Interviewer: An aspartate on a helix, with hydrophobic side chains beside it, marks our site on the STAS/SEC14 domain-containing protein from Tamlana.

The target is: MIKALDLEIGTVKIYKSHLIVEINEGETITEVSNNILIDIADAYYPIKPFVYITNRVNSYAVNPEVYAKTSKIPNLAGFSVVSTSNLSINNAEVEKLFINKPFEIFTDLNEAIIWAENIVTKYNKII

The starting nanobody is: DVQLQASGGGSVQAGGSLRLSCVASQNISSFIFMGWYRQVPGSQRERVALISNDGTQIAGSVEGRFTISRDNAKNSIYLQMNNLKPEDSAVYYCRAFKRREYWGQGTQVTVSS

Predicted starting complex, target first:
Amino acid sequence: MIKALDLEIGTVKIYKSHLIVEINEGETITEVSNNILIDIADAYYPIKPFVYITNRVNSYAVNPEVYAKTSKIPNLAGFSVVSTSNLSINNAEVEKLFINKPFEIFTDLNEAIIWAENIVTKYNKII
Amino acid sequence: DVQLQASGGGSVQAGGSLRLSCVASQNISSFIFMGWYRQVPGSQRERVALISNDGTQIAGSVEGRFTISRDNAKNSIYLQMNNLKPEDSAVYYCRAFKRREYWGQGTQVTVSS
Repeated sequence: MIKALDLEIGTVKIYKSHLIVEINEGETITEVSNNILIDIADAYYPIKPFVYITNRVNSYAVNPEVYAKTSKIPNLAGFSVVSTSNLSINNAEVEKLFINKPFEIFTDLNEAIIWAENIVTKYNKII
Repeated sequence: DVQLQASGGGSVQAGGSLRLSCVASQNISSFIFMGWYRQVPGSQRERVALISNDGTQIAGSVEGRFTISRDNAKNSIYLQMNNLKPEDSAVYYCRAFKRREYWGQGTQVTVSS
């Protein structure tokens, strides 16, 4: 872990090639809050590829229209959701339809991290 | 609370240069990032540049013409704007992010042909 960020909407942990976002209970991710997360990612990964991991330990809502902007992030190599909640997993399956990037759902955070490392490695080899 | 004071705007002919400054009321090394945004009337603010401890990002529309930098001793960031064009005319806003975002009041840049 390179850095831990404490935000009003949640926490962001920055690693070499991935970030892990944990959104606070009861939040709604809108264009405004999603733009904050995009700006954080672009500030820490301005050149190199990275994977965005959302660790859904809390209940929160996402407006799926925000994923249009997420899909346009050039350095975003992949997006993953980690959750053990059936509701959150079902919601993530719907959200997957809105993002035009590699997208995977896991129940274990360690599996998402391994996937992120593989995705970044593959991304670099294609370039 | 973080207070931001932007300055350095003005009128310039196309091809000219300006340097914007933004002074923060706190130590900027503690911020997650700072940046410059611009807005023309009737449009949404657009990101121009970001800077953090880990690097910079420049919007594609101004790449090669604009440079962002910081001076931690002066609690300041700068936007060097070269080869200015009429479409660069806007109000330029400084932004800082710690736990939440903070905005400066903006400084007008006007580029005439």

How do they meet?

Designer: That aspartate is Asp39, numbering each chain sequentially rather than by an antibody scheme. It forms salt bridges with the binder's Arg47 and Arg95 and a hydrogen bond with its Tyr37. All structures here are computer models, and the effects on binding are predicted from them, not measured.

Interviewer: What does the first round, T56D/R100D, do?

Designer: Predicted binding is much weaker. Arg100 in CDR3 has a salt bridge to target Glu8, while Thr56 in CDR2 only grazes target Pro46. The variant has no reliable placement. Aspartate facing Glu8 may be repelled, though either change could contribute.

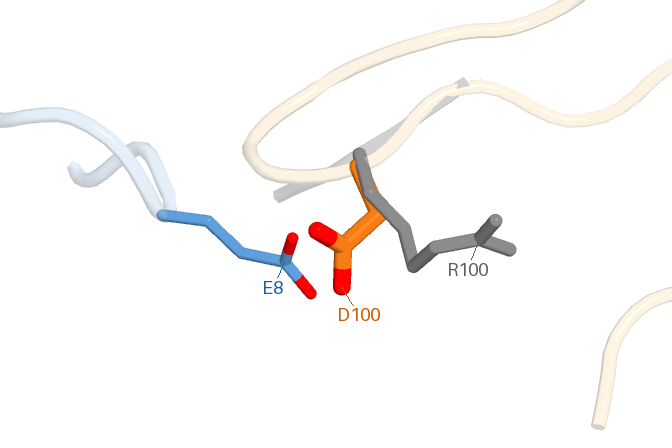
R100D beside target Glu8, overlaid on the parent's pose, with the old side chain gray, the new one orange and the target blue. Throughout, dashed lines are the polar contacts of just the one model drawn; the description keeps to bonds found in a majority of the models.

Interviewer: And D54Y/R95A?

Designer: The pair is predicted to destabilize the complex. It replaces Asp54, which lies against target Tyr44, and removes Arg95's bridge to target Asp39. Losing that charge pair is a plausible cost, but the new contacts are uncertain.

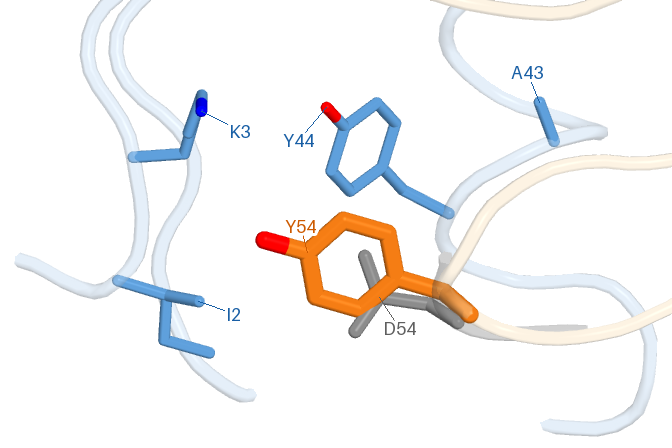
D54Y near target Ala43 and Tyr44.

Interviewer: What about D54E alone?

Designer: The modelled interface improves, and this becomes the parent sequence. Glu54 in CDR2 still rests on target Tyr44, while binder Leu50, Ser52 and Arg99 gain packing against target Asp42, Ala43 and Glu8, respectively. The same charge on a longer arm may let the binder settle more closely.

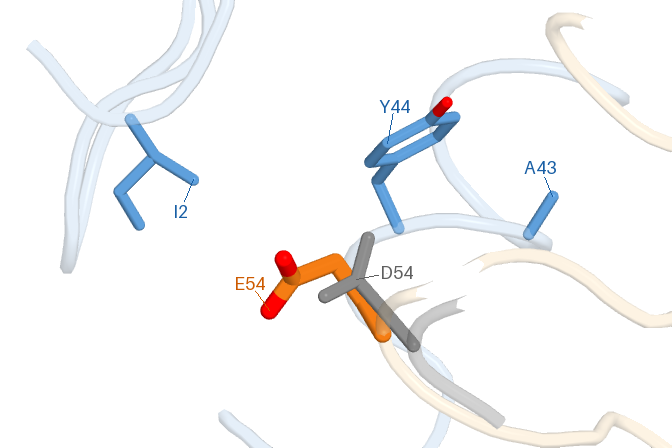
D54E with target Ile2, Ala43 and Tyr44.

Interviewer: How does S52W fare?

Designer: It is predicted to be very harmful. Ser52 in CDR2 nestles against target Ala43 and Tyr44, hydrogen-bonding to the Ala43 backbone. With tryptophan, no convincing arrangement emerges, probably because the ring is too large for that space.

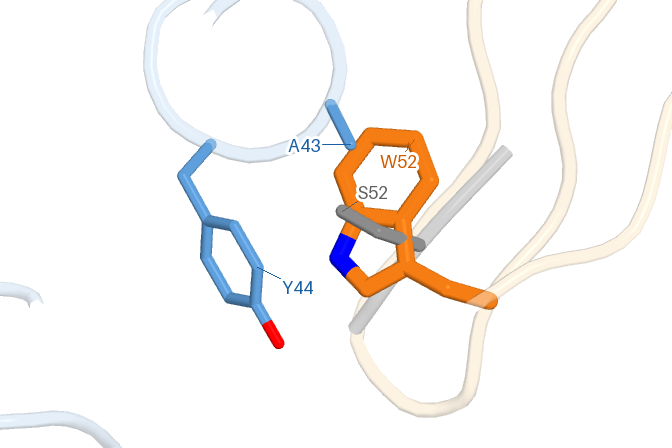
S52W beside target Ala43 and Tyr44.

Interviewer: What happens with S52D/R99G?

Designer: The modelled interface deteriorates sharply, leaving the binder's position unresolved. Aspartate cannot donate a hydrogen bond as Ser52 can. Glycine removes Arg99's salt bridge to target Asp6 and may loosen the CDR3 backbone where it bonds to target Glu8. Either could matter.

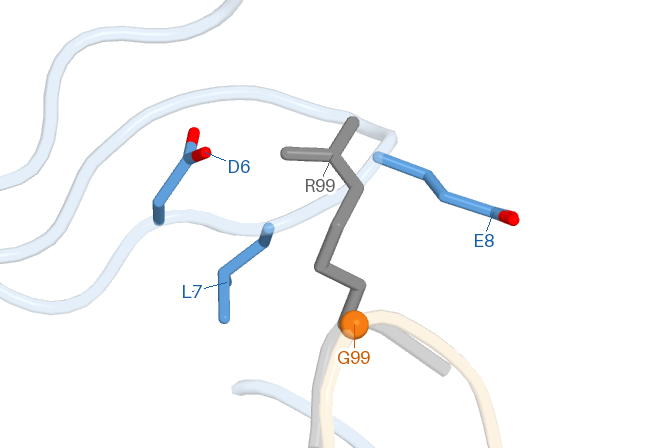
R99G overlaid on the parent's pose, with target Asp6, Leu7 and Glu8.

Interviewer: And G55S?

Designer: Predicted binding is far weaker, with no dependable pose. Gly55 only brushes target Ala43 and Pro46, so contacts don't explain this. CDR2 may need a backbone turn that glycine makes more easily.

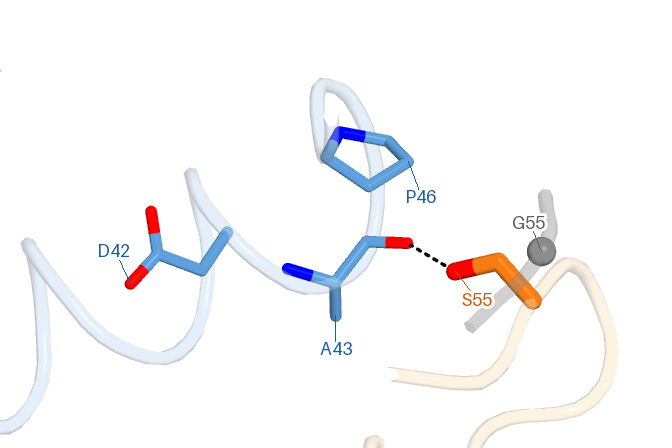
G55S near target Asp42, Ala43 and Pro46.

Interviewer: What comes of I32T/E54N?

Designer: It is predicted to destabilize the complex greatly. Ile32 in CDR1 sits against target Leu5, Ile40 and Tyr44, a largely hydrophobic patch that may suit polar threonine poorly. Position 54 also loses its charge beside that tyrosine, and the variant cannot be placed with confidence.

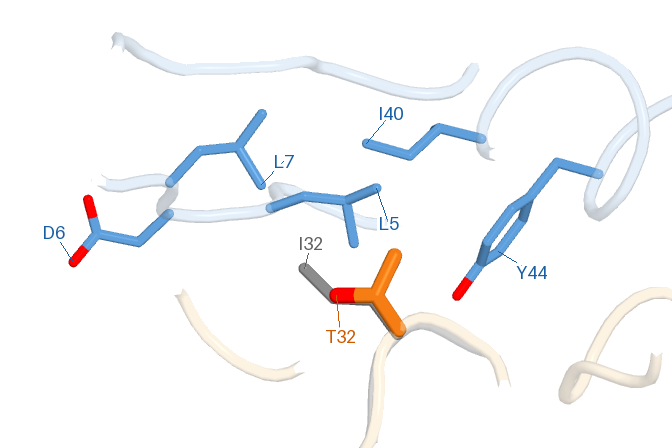
I32T overlaid on the parent's pose, near target Leu5, Ile40 and Tyr44.

Interviewer: How about R95T/F97T, both in CDR3?

Designer: Predicted binding is weaker. Thr95 makes no lasting contact where arginine bridges to target Asp39. Phe97 covers target Leu7 and Ile36, whereas Thr97 just skims Ile36. Packing is both gained and lost elsewhere, and the missing salt bridge is a likely but unproven cause.

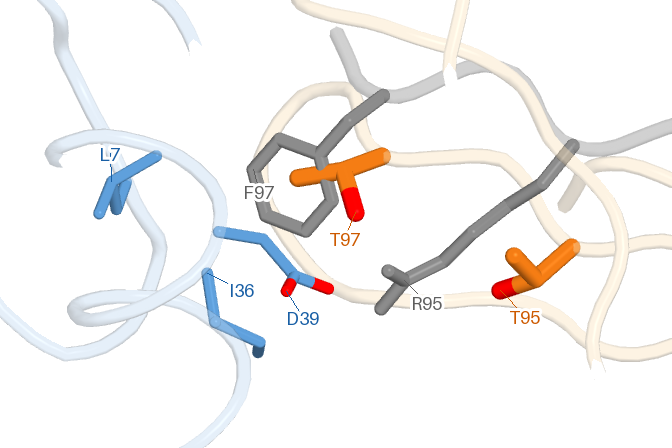
R95T/F97T with target Leu7, Ile36 and Asp39.

Interviewer: What does I32V/Q57I do?

Designer: Predicted binding is stronger, and both changes join the parent sequence. Val32 keeps the packing on target Leu5, Ile40 and Tyr44, though a backbone hydrogen bond to Tyr44 goes. In CDR2, Ile57 lies against target Asp42 and Pro46, which glutamine hardly reaches. A nonpolar side chain plausibly suits the proline ring, but neighbouring contacts shift too, and neither change is tested alone.

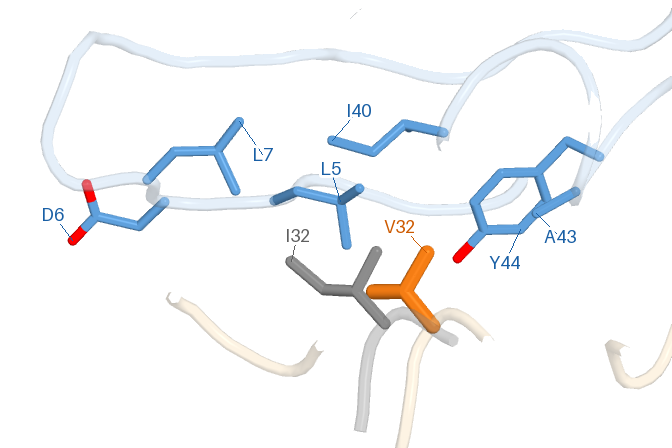
I32V among target Leu5, Ile40 and Tyr44.

Interviewer: And V32L/E54M?

Designer: That round is predicted to be very harmful, and it yields no trustworthy pose. Leucine branches differently and may fit Val32's hydrophobic patch badly. Methionine, meanwhile, removes the charge from a position touching target Tyr44 and Pro46.

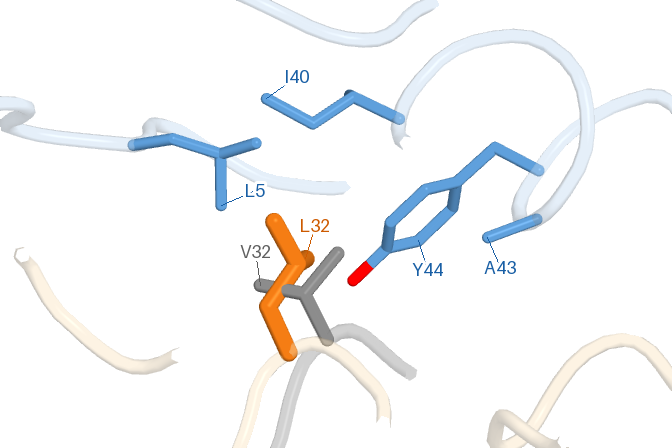
V32L with target Leu5, Ile40, Ala43 and Tyr44.

Interviewer: What about F33D?

Designer: The modelled interface deteriorates badly. Phe33 in CDR1 spans target Asp39, Ile40 and Ala43, but aspartate reaches only Ala43, and binder Val32 and Leu50 lose packing too. The likely trouble is trading a broad nonpolar face for a negative charge near Asp39.

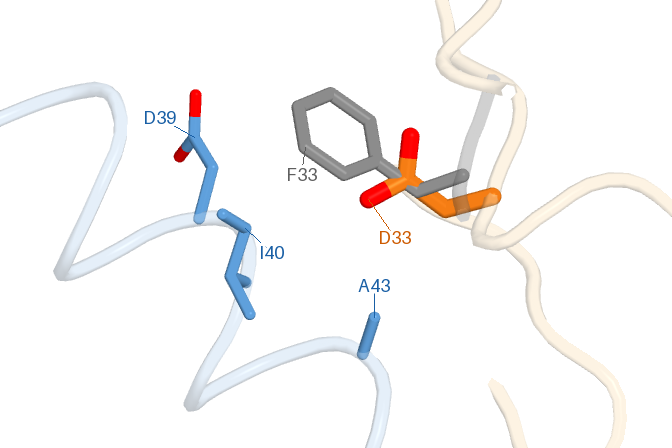
F33D beside target Asp39, Ile40 and Ala43.

Interviewer: How does E54L/F97W turn out?

Designer: Predicted binding is much weaker. Phe97 fits against target Leu7, Ile36 and Ile40, where tryptophan may be too bulky, and leucine replaces the acid beside target Tyr44. Without a reliable pose, both explanations stay tentative.

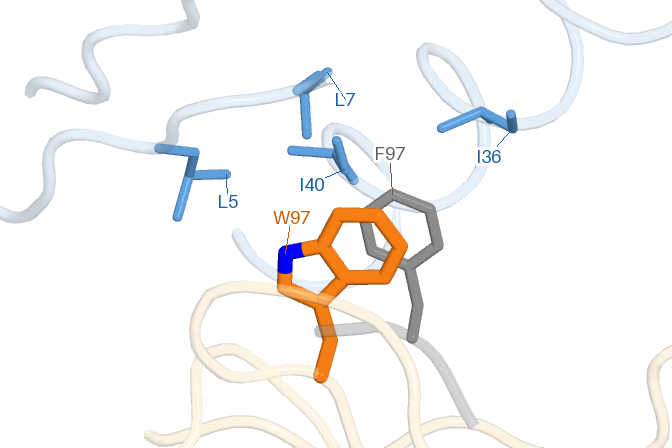
F97W near target Leu7, Ile36 and Ile40.

Interviewer: And F97Y by itself?

Designer: It is predicted to be harmful. Tyr97 keeps target Leu7 and Ile36 but loses Ile40. Binder Leu50 and Glu54 also shed some packing, although Val32 gains a backbone hydrogen bond to target Tyr44. The added hydroxyl may be awkward on this greasy surface.

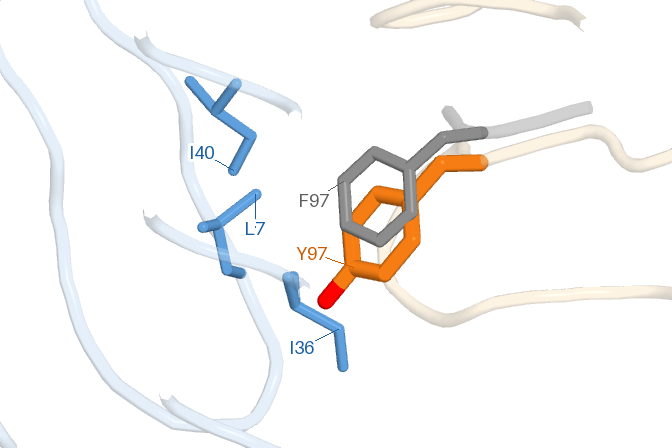
F97Y with target Leu7, Ile36 and Ile40.

Interviewer: What follows from F33P/S52Q?

Designer: The pair is predicted to destabilize the complex severely, and its contacts cannot be read with confidence. Proline takes Phe33's ring off the target helix and constrains CDR1. Glutamine may be too long for Ser52's spot beside target Ala43.

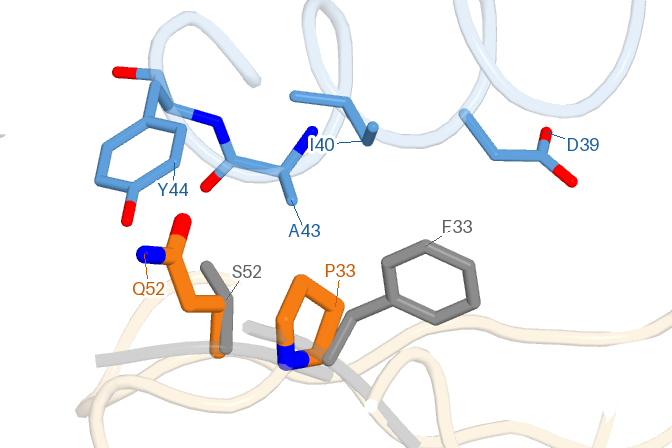
F33P/S52Q overlaid on the parent's pose, with target Asp39, Ile40, Ala43 and Tyr44.

Interviewer: And V32I/S52T?

Designer: The modelled interface deteriorates. Ile32 holds target Leu5 but not Ile40 or Tyr44, and Thr52 loses the hydrogen bond to target Ala43, scarcely meeting it. Binder Phe33 and Leu50 lose packing as well, suggesting that the extra methyl groups together nudge the binder off the helix.

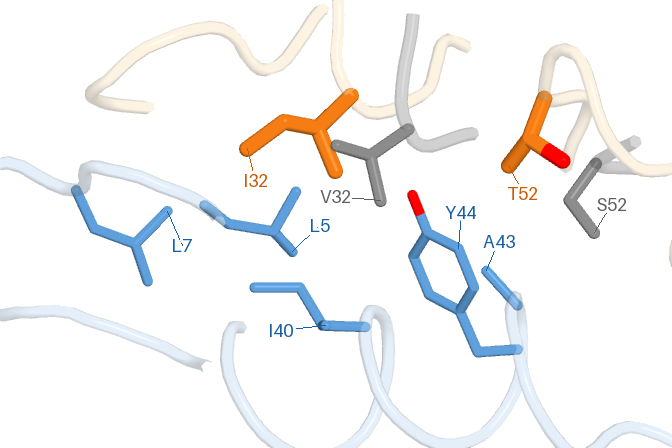
V32I/S52T near target Leu5, Ile40, Ala43 and Tyr44.

Interviewer: What about S52N/F97V?

Designer: This is predicted to be helpful, and it becomes the parent sequence. Yet Asn52 gives up the hydrogen bond to target Ala43, and Val97 only brushes target Ile36, leaving Leu7 and Ile40. Binder Glu101 now packs against Ile36 and Arg47 against target Asp42, while other packing is lost. The contacts don't readily explain the gain.

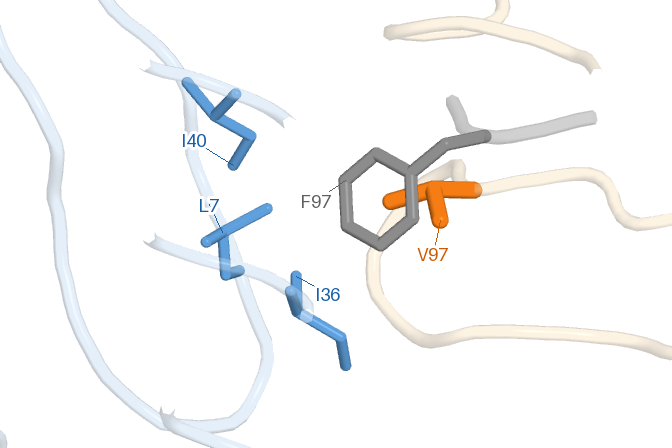
F97V beside target Leu7, Ile36 and Ile40.

Interviewer: How does V32T/R99S fare?

Designer: Predicted binding is far weaker. Thr32 retains valine's contacts with target Leu5 and Ile40. Ser99 keeps the backbone bond to target Glu8 and meets Leu7, but the salt bridge to Asp6 disappears. That loss may be the cause, as may a hydroxyl on the hydrophobic patch.

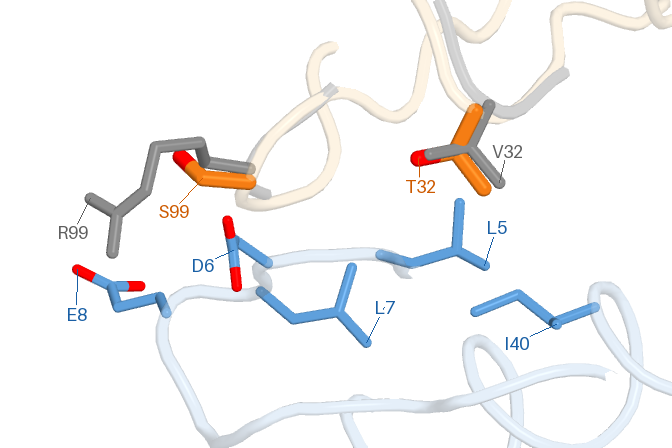
V32T/R99S with target Leu5, Asp6, Leu7, Glu8 and Ile40.

Interviewer: Which design is best overall?

Designer: The one carrying I32V/S52N/D54E/Q57I/F97V. Its interface is modelled with confidence, and predicted binding is far stronger than at the start.

Its sequence is: DVQLQASGGGSVQAGGSLRLSCVASQNISSFVFMGWYRQVPGSQRERVALINNEGTIIAGSVEGRFTISRDNAKNSIYLQMNNLKPEDSAVYYCRAVKRREYWGQGTQVTVSS

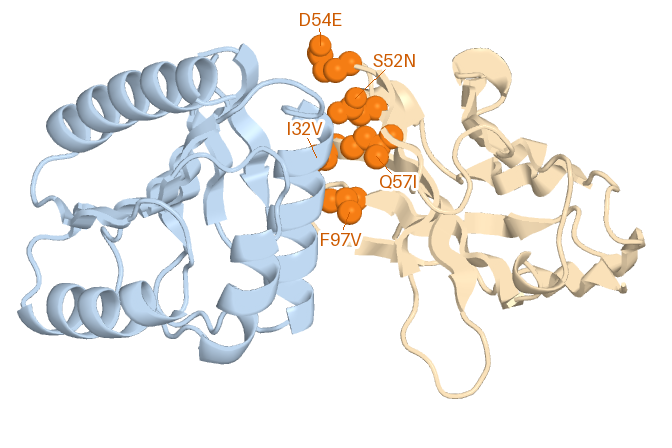
The whole final complex, with the target pale blue, the binder pale orange and the side chains that differ from the start as orange spheres.

Interviewer: So what does this target want from a binder?

Designer: The predictions favor arginines facing its acids: binder Arg47 and Arg95 at target Asp39, Arg99 at Asp6 and Arg100 at Glu8. Every round removing one is predicted to be harmful, though each includes a second change. Arg47 is untested, as are binder Tyr37 and Leu50, which also meet Asp39.

They also favor fitted nonpolar side chains: Phe33 across the target helix, Val32 on target Leu5 and Ile40, and Ile57 on target Pro46, the latter two supported as a pair. In CDR2 they prefer Gly55, with Glu54 against target Tyr44. Binder Asn52 and Val97 are favored together, so position 97 need not be aromatic.

They argue against aspartate at 33, tryptophan at 52, serine at 55 and tyrosine at 97. Less certainly, because the evidence comes from paired changes, they disfavor threonine or leucine at 32, an uncharged residue at 54 and an acid at 100.